# A Three-Helix Minibinder on a DUF4760 Domain Protein

The target is a DUF4760 domain-containing protein from unclassified *Polynucleobacter*, possibly shown here as one domain of a longer chain.

Target sequence: MDCNYFTARDWAYLAVSAVTISGGLVAFFWKLRADSKIASYRETIAYIDRHAAELKKGWHKAENQTASAEEIKAFLNRLEQLAGLVNKKAFDNDLVYESFWSYYYYPLQEPKIKVFLEKARINDDAVYSHYLNLANEWSSRISEEETSTSAI

The binder is a 70-residue minibinder built from three helices. Structures and outcomes alike are computed: the binding calls come from how predicted interfaces score, not from measurement.

Starting design: MTREELDRLHQETLAEVKDAILRDDDEAAVRAMERGLEKLREAYVDSPDPALVAITYNELAHDVFKLRLQ

Here is the predicted structure of the unmutated complex.
């Protein structure tokens, strides 16, 4: 009707989310078949595999509002480290995106994480800067994918 | 979809993909992925916990890439 519940921004978020689940999984599956970067991909996957359980646990506590400040710190420190490796090109950006993009999107919507980041960065905006830069890059990427991909 | 249902979808999809990869049938692996993705997209729309659905997708993608790269 006329209420504008779905402004262009709101529509973009809903559509982008559905499209992102449709994602690059199949495309990247084919890419991995013949790419000369096999060793780099394996290193990236091994790193993610080593940290996945703790990241999932940290997110579960953050989402359920049961994470301590120390648990939020550990959670964000792991994501900051991974983002740093992506930003330095040690890890493949696209591979990490398909494996982990939700961890650079949803935590920024959690009040306890927002407050933690605000306090941690009061005197030094380099703190968690890799995490935030990657989150911003991927947010723009998600928006662009929505405008180029039809709903399925 | 509940957490338990998403976990089952993840594991069922992964099992189908793994079986196809072991047969060297990449087209079957892709079809299994597409079936799982369609169900994940349906679960995502109006989900009370969209982050859980998105993380389930990320975990599935990670496991598929791991299988692919063995």
């Amino acid at each position: 009707m006329d209420c504008n519940y779905f402004t262009a921004r709101d529509w973009a978020y809903l559509a982008v989310s559905a499209v992102t689940i449709s994602g690059g999984l199949v495309a990247f599956f084919w890419k991995l078949r013949a790419d000369s970067k096999i060793a780099s991909y394996r290193e990236t996957i091994a790193y993610i595999d080593r940290h996945a359980a703790e990241l999932k646990k940290g997110w579960h506590k953050a989402e359920n509002q049961t994470a301590s400040a120390e648990e939020i710190k550990a959670f964000l420190n792991r994501l900051e480290q991974l983002a740093g490796l992506v930003n330095k090109k040690a890890f493949d950006n696209d591979l990490v995106y398909e494996s982990f993009w939700s961890y650079y999107y949803y935590p920024l919507q959690e009040p306890k994480i927002k407050v933690f980041l605000e306090k941690a960065r009061i005197n030094d905006d380099a703190v968690y800067s890799h995490y935030l830069n990657l989150a911003n890059e991927w947010s723009s990427r998600i928006s662009e994918e929505e405008t180029s991909t039809s709903a399925i | 979809m509940t957490r338990e249902e998403l976990d089952r979808l993840h594991q069922e999809t992964l099992a189908e993909v793994k079986d196809a990869i072991l047969r060297d049938d990449d087209e079957a692996a892709v079809r299994a992925m597409e079936r799982g993705l369609e169900k994940l997209r349906e679960a995502y729309v109006d989900s009370p916990d969209p982050a859980l659905v998105a993380i389930t997708y990320n975990e599935l993608a990670h496991d598929v890439f791991k299988l692919r790269l063995q």

The site is a groove lined with target hydrophobics, including V26, F29, W30, L32 and I45, with aromatic W59, Y103 and Y106 toward one end. Charged residues sit among them: D49 and E98 are acidic, K56 and R42 basic. The binder meets this surface mostly with helices 2 and 3, while helix 1 adds a light touch through I21.

## L69I

What does the mutation L69I do, near the end of binder helix 3?

**Prediction:** Computed binding holds about level, and the starting design remains the best design so far. L69 touches target L32, I38, Y41 and R42, and its backbone hydrogen-bonds to R42. I69 keeps that bond and most of the contacts, trading Y41 for I45. The likely reason is that both side chains are hydrophobic and similar in size.

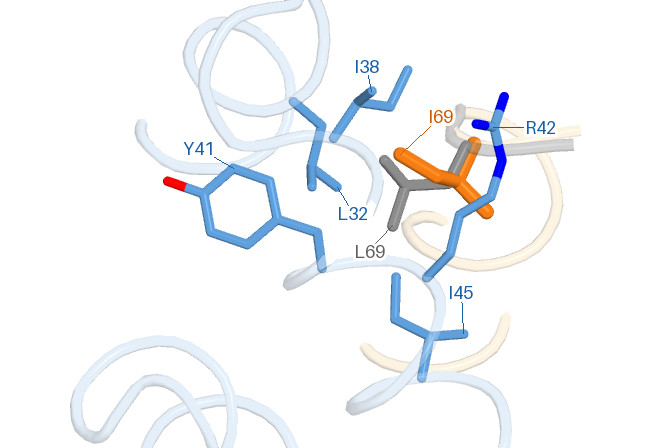
Binder L69I, with the old side chain gray, the new one orange and target L32, I38, Y41, R42 and I45 blue. Each close-up shows one of several predicted models, with close polar atoms joined by dashes; the description keeps to bonds found in a majority of the models.

## F65V

Binder residue 65 is in helix 3. How does F65V compare with the best design so far?

**Prediction:** Computed binding goes down, so F65 stays. The phenylalanine reaches target L25, F28, L32, I45, L95 and E98. V65 retains F28, L32, I45 and L95 but gives up L25 and E98, which neighboring A61 now touches instead. Valine is still hydrophobic, so the loss probably reflects its smaller size.

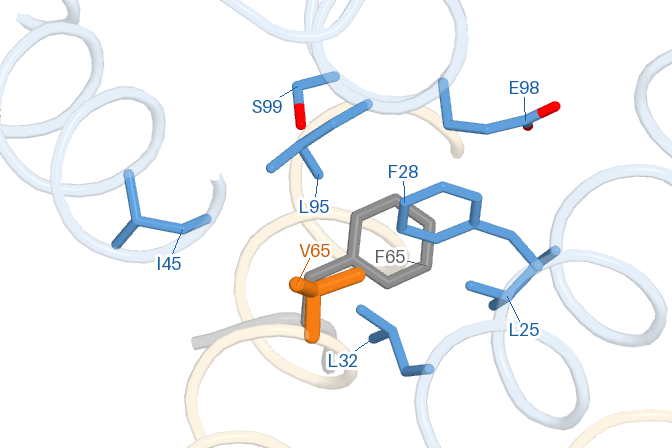
Binder F65V beside target L25, F28, L32, I45, L95, E98 and S99.

## A61K, H62F and L69F

All three mutations fall in binder helix 3. What happens when they are made together?

**Prediction:** The variant is predicted to destabilize the complex, and none of its mutations is carried forward. In the best design so far, A61 lightly touches target L25 and E98, H62 hydrogen-bonds to D49, and L69 lies against L32, I38, Y41 and R42. The new side chains cannot be placed reliably, so their contacts are unknown. One possible cost is the lost H62–D49 bond, since phenylalanine's side chain cannot form it, but the three effects are not separated.

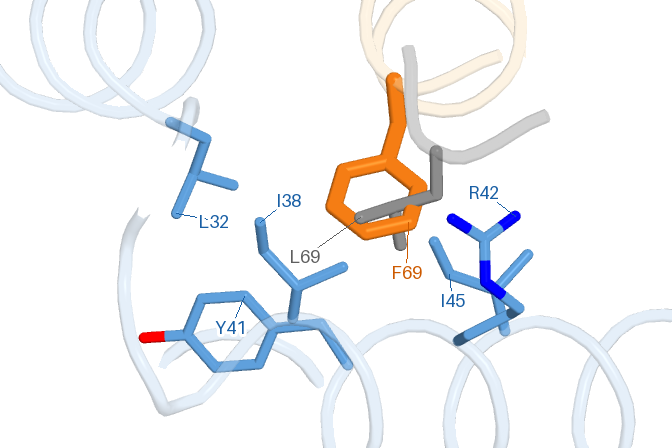
Binder L69F near target L32, I38, Y41, R42 and I45.

## M33I, K39V and A61K

Two mutations are in binder helix 2 and one is in helix 3. Where does computed binding go?

**Prediction:** It goes down by a large margin, and the best design so far is unchanged. M33 contacts target L25, V26 and F29, K39 has no steady partner, and A61 only grazes L25 and E98. The variant's binding arrangement is uncertain, so the old contacts do not explain the size of the fall, nor which mutation drives it.

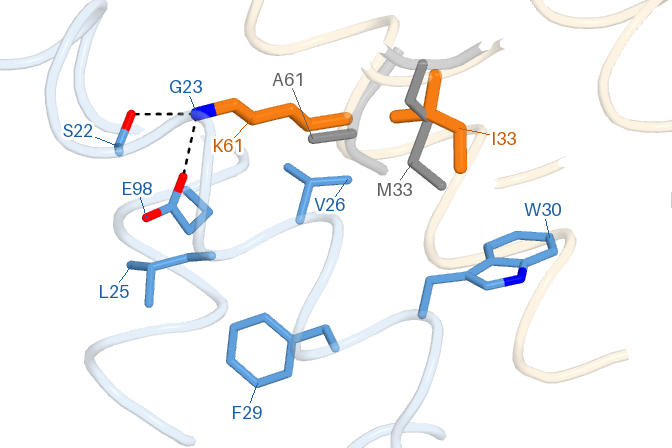
Binder M33I and A61K near target S22, G23, L25, V26, F29, W30 and E98.

## R3A, E59Q and L69Q

This variant changes one residue in binder helix 1 and two in helix 3. Is the complex expected to gain or lose?

**Prediction:** It loses heavily, and all three original residues stay. R3 lies loosely near target H60 and E63, E59 forms a salt bridge with K56, and L69 sits in its mostly hydrophobic pocket. No dependable placement exists for the replacements. A plausible reason is that Q59 lacks the charge to pair with K56 while Q69 brings polarity to a greasy spot, though the shares cannot be divided.

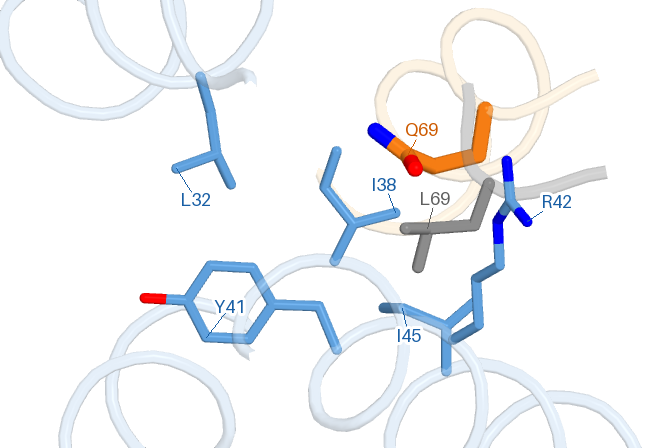
Binder L69Q with target L32, I38, Y41, R42 and I45.

## L37K, Y44L, N58Y and L69A

Four mutations are spread over binder helices 2 and 3. What is their combined effect?

**Prediction:** Computed binding drops far below the best design so far, which is kept. L37 touches target L25; Y44 hydrogen-bonds to S17 and Y106. N58 hydrogen-bonds to S102 and, through its side chain, to the backbone of E98 and S102. L69 fills the pocket around L32 and I38. The model gives no trustworthy view of the new contacts. Bulky Y58 may fit poorly where the smaller asparagine sat, but no single mutation can be blamed.

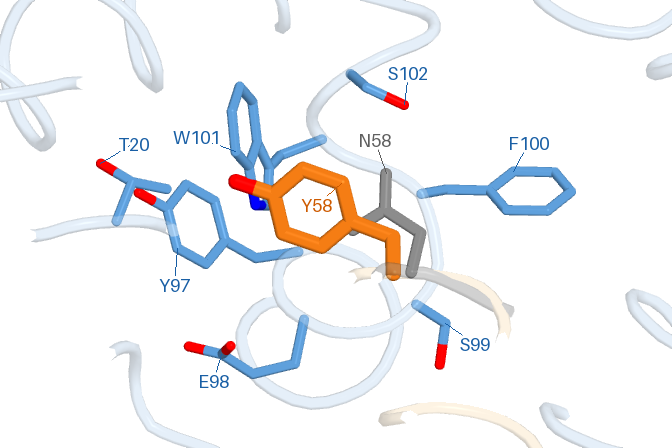
Binder N58Y, laid onto the earlier design's pose, near target T20, Y97, E98, S99, F100, W101 and S102.

## A61F, F65L and K66A

Three mutations cluster in binder helix 3. How does the variant fare?

**Prediction:** It is predicted to destabilize the complex strongly, so the best design so far stands. A61 has only slight contact with target L25 and E98, F65 spans several hydrophobics, and K66 makes a salt bridge with D49. The variant's contacts cannot be read with confidence. A66 has no charge to offer D49, which may contribute, but the mutations are not tested apart.

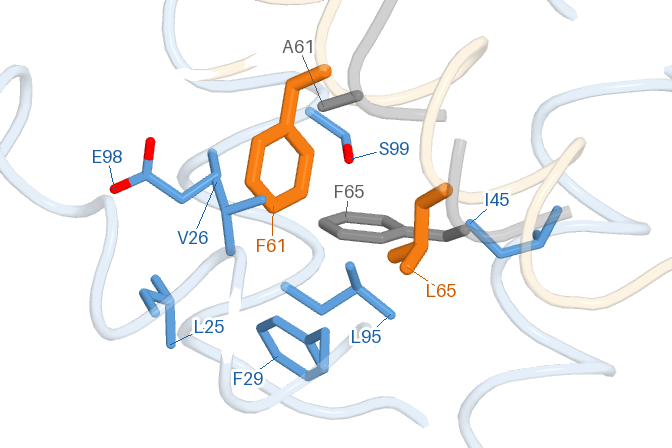
Binder F65L and A61F around target L25, V26, F29, I45, L95, E98 and S99.

## I21L

Binder residue 21 is in helix 1. What does this single mutation change?

**Prediction:** Very little: computed binding is about the same, and I21 is retained. Both I21 and L21 rest against target F29, although binder A29 loses its own contact there. Two hydrophobic side chains of equal size probably serve this spot about equally.

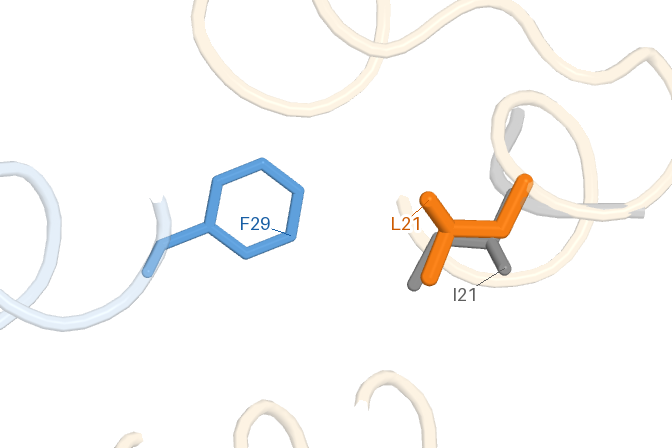
Binder I21L beside target F29.

## Y44E

Here an aromatic residue in binder helix 2 becomes an acidic one. What is the effect?

**Prediction:** Computed binding is roughly unchanged, and Y44 stays. The tyrosine hydrogen-bonds to target S17 and Y106 and touches I21. E44 loses both bonds but lies against T20 and I21, while binder I55 loses contact with Y103. The contacts do not show why this exchange costs so little.

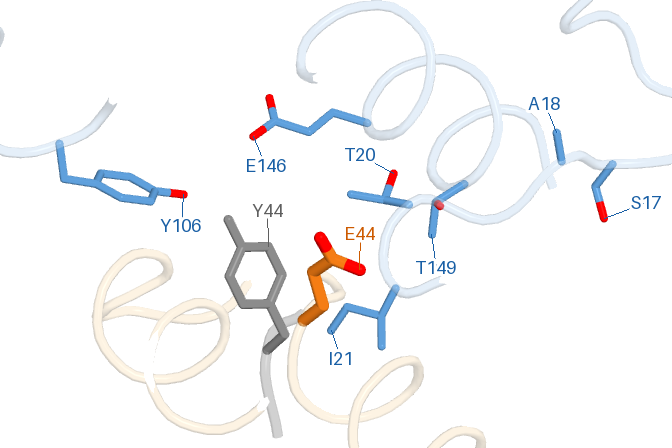
Binder Y44E with target S17, A18, T20, I21, Y106, E146 and T149.

## I21Y

Residue 21 in binder helix 1 is changed again, this time to tyrosine. How does it compare?

**Prediction:** The mutation is predicted to destabilize the complex, so isoleucine remains. Y21 still touches target F29, just as I21 does, while binder Y44 loses contact with S17. Tyrosine's larger, partly polar side chain may suit this spot less well than I21 or L21, but the contacts themselves barely distinguish them.

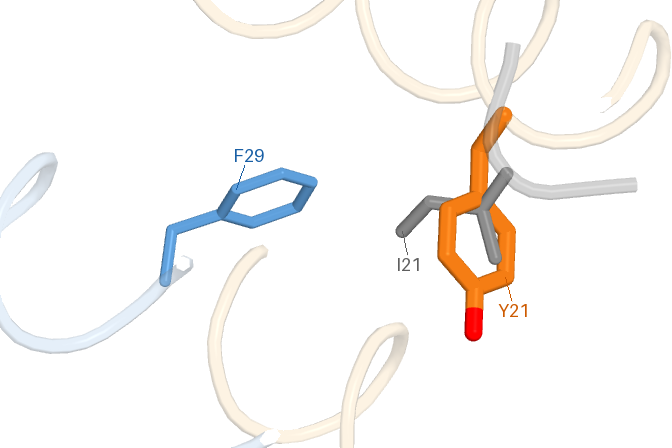
Binder I21Y beside target F29.

## Y57R, H62F and L69F

H62F and L69F return, now alongside Y57R, all in binder helix 3. What happens to the complex?

**Prediction:** Computed binding goes up, and all three mutations are carried forward. Y57 hydrogen-bonds to target E98 and to the backbone of L25; R57 instead forms salt bridges with E98 and E145. F62 loses H62's hydrogen bond to D49 but gains contact with S99. F69 touches Y41 and I45 and keeps the backbone bond to R42. A positive charge facing two acids is a likely help, though credit belongs to the set.

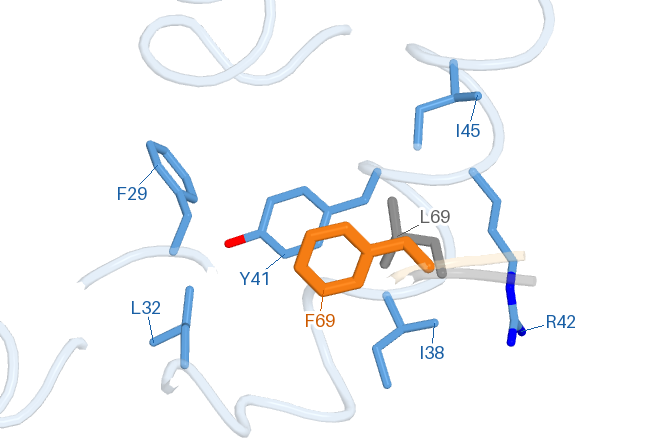
Binder L69F among target F29, L32, I38, Y41, R42 and I45.

## I55V

Binder residue 55, in helix 3, loses one carbon. Does that matter to the best design so far?

**Prediction:** Yes: computed binding goes up, and V55 is carried forward. I55 contacts target W59, whereas V55 lies only lightly against W59, S102 and Y103. The smaller side chain may fit more easily here, but such light contacts do not really explain the gain.

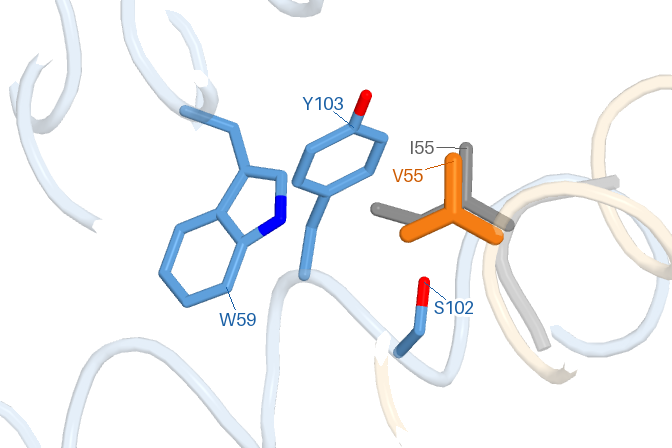
Binder I55V near target W59, S102 and Y103.

## V55I, R57G and F69L

This variant changes three helix 3 positions, restoring isoleucine at 55 and leucine at 69. Where does it land?

**Prediction:** Far below the best design so far, which keeps V55, R57 and F69. I55 regains target W59, but G57 has no steady contact in place of R57's salt bridges with E98 and E145. L69 loses F29 and the backbone bond to R42, and the whole pose shifts. Glycine has no side chain to answer those acids, a probable part of the loss, but not an isolated one.

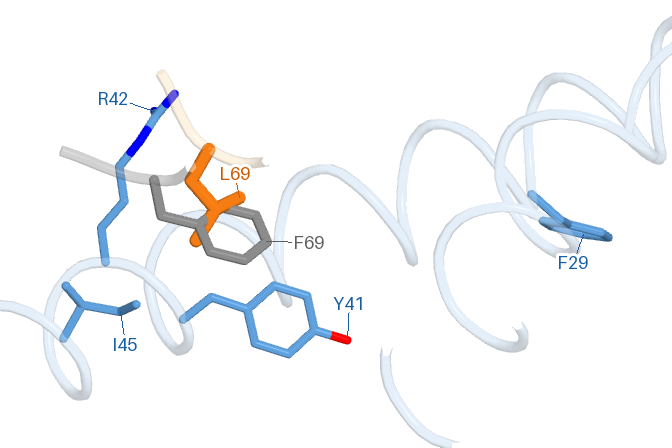
Binder F69L near target F29, Y41, R42 and I45.

## A61K

Here lysine at binder position 61 is tested alone. What does it do?

**Prediction:** Computed binding goes down sharply, and A61 is kept. K61 gains a salt bridge with target E98, where A61 has only a simple contact. Yet the pose shifts, F65 loses E98, and F69 loses its backbone bond to R42. The new charge pair apparently does not repay that disruption.

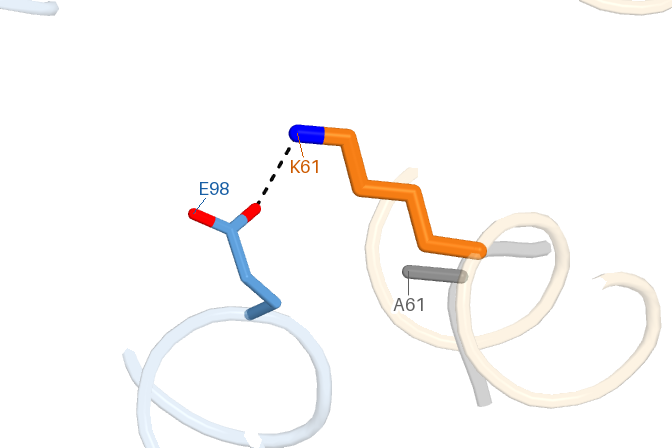
Binder A61K beside target E98.

## N58S, F62A, R68F and Q70F

Three mutations are in binder helix 3 and one is in the tail after it. What is the outcome?

**Prediction:** The variant is predicted to destabilize the complex severely; nothing is carried forward. N58 bonds to target S102 and to the backbone of E98 and S102, F62 covers I45, I48, D49 and S99, R68 bonds to the backbone of W30, and Q70 touches I45. How the new residues sit is unclear. Small A62 cannot cover what phenylalanine does, a possible factor among four.

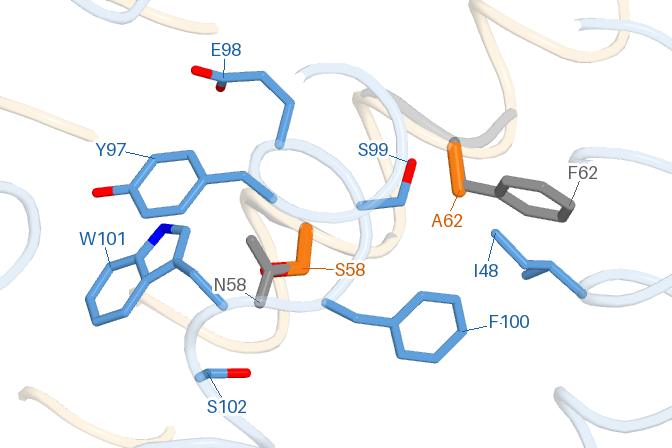
Binder N58S and F62A, laid onto the earlier design's pose, near target I48, Y97, E98, S99, F100, W101 and S102.

## V30R, A54G, F65R and F69E

Three of these mutations put charge in place of a hydrophobic residue, and A54G trims a small one. What follows?

**Prediction:** Computed binding falls a long way, so the best design so far survives intact. V30 meets target W30, A54 meets W101 and Y106, F65 meets F29, L95 and E98, and F69 meets F29, Y41 and I45. The replacements have no reliable placement. Charge set against these largely hydrophobic surfaces is a likely cause, with the individual shares unknown.

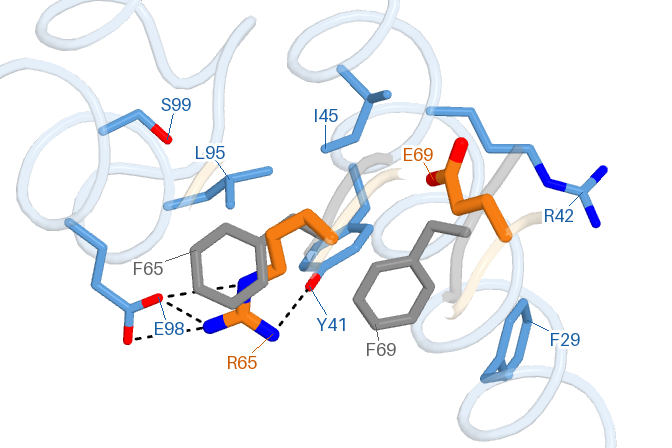
Binder F65R and F69E near target F29, Y41, R42, I45, L95, E98 and S99.

## M33I, R41K, A61K and K66R

Two mutations are in binder helix 2 and two in helix 3. How does the combination compare with the best design so far?

**Prediction:** It is predicted to stabilize the complex, and all four mutations are carried forward. I33 touches target V26 and W30. K41 contacts S22 and hydrogen-bonds to the backbone of E145 and E146, where R41 touched only T149. K61 reaches G23 and V26 and pairs with E98; R66 keeps K66's salt bridge with D49. The added polar and charged contacts may help, but only the set as a whole is shown to.

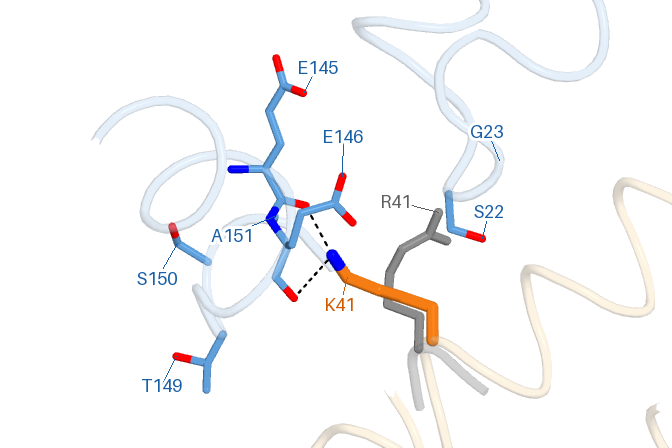
Binder R41K around target S22, G23, E145, E146, T149, S150 and A151.

## The best design overall

This last variant is the best overall, with computed binding far above the starting design. It carries M33I, R41K, I55V, Y57R, A61K, H62F, K66R and L69F.

Final design: MTREELDRLHQETLAEVKDAILRDDDEAAVRAIERGLEKLKEAYVDSPDPALVAVTRNELKFDVFRLRFQ

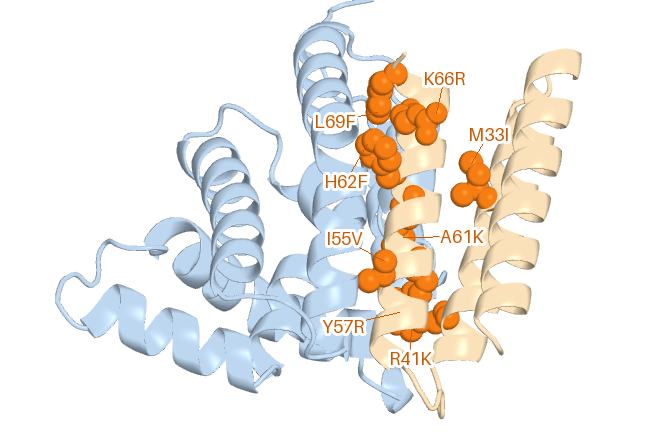
The whole final complex, with the target pale blue, the binder pale orange and side chains that differ from the start as orange spheres.

## What this target wants from a binder

The predictions favor a hydrophobic core flanked by matched charges. Binder position 65 wants a large aromatic: valine alone weakens computed binding, and leucine or arginine appears only in variants that fall. Position 69 wants a hydrophobic residue. Leucine and isoleucine score alike at first, phenylalanine belongs to the best design, and glutamine, alanine and glutamate occur only in losing sets. At position 21, isoleucine or leucine is favored over tyrosine; at 55, valine over isoleucine.

Around the core, basic residues at 57 and 66 suit target E98, E145, E146 and D49, while E59 answers K56. N58 is worth keeping for its hydrogen bonds, though its replacements were only tested in company. Position 44 tolerates glutamate.

Position 61 is the caution. Lysine there lowers computed binding sharply alone, yet sits in the best design beside M33I, R41K and K66R. A salt bridge is no guarantee of a gain; its surroundings matter. Best avoided are charge against the hydrophobic groove, a smaller side chain at 65, and the assumption that a mutation behaves the same in every background.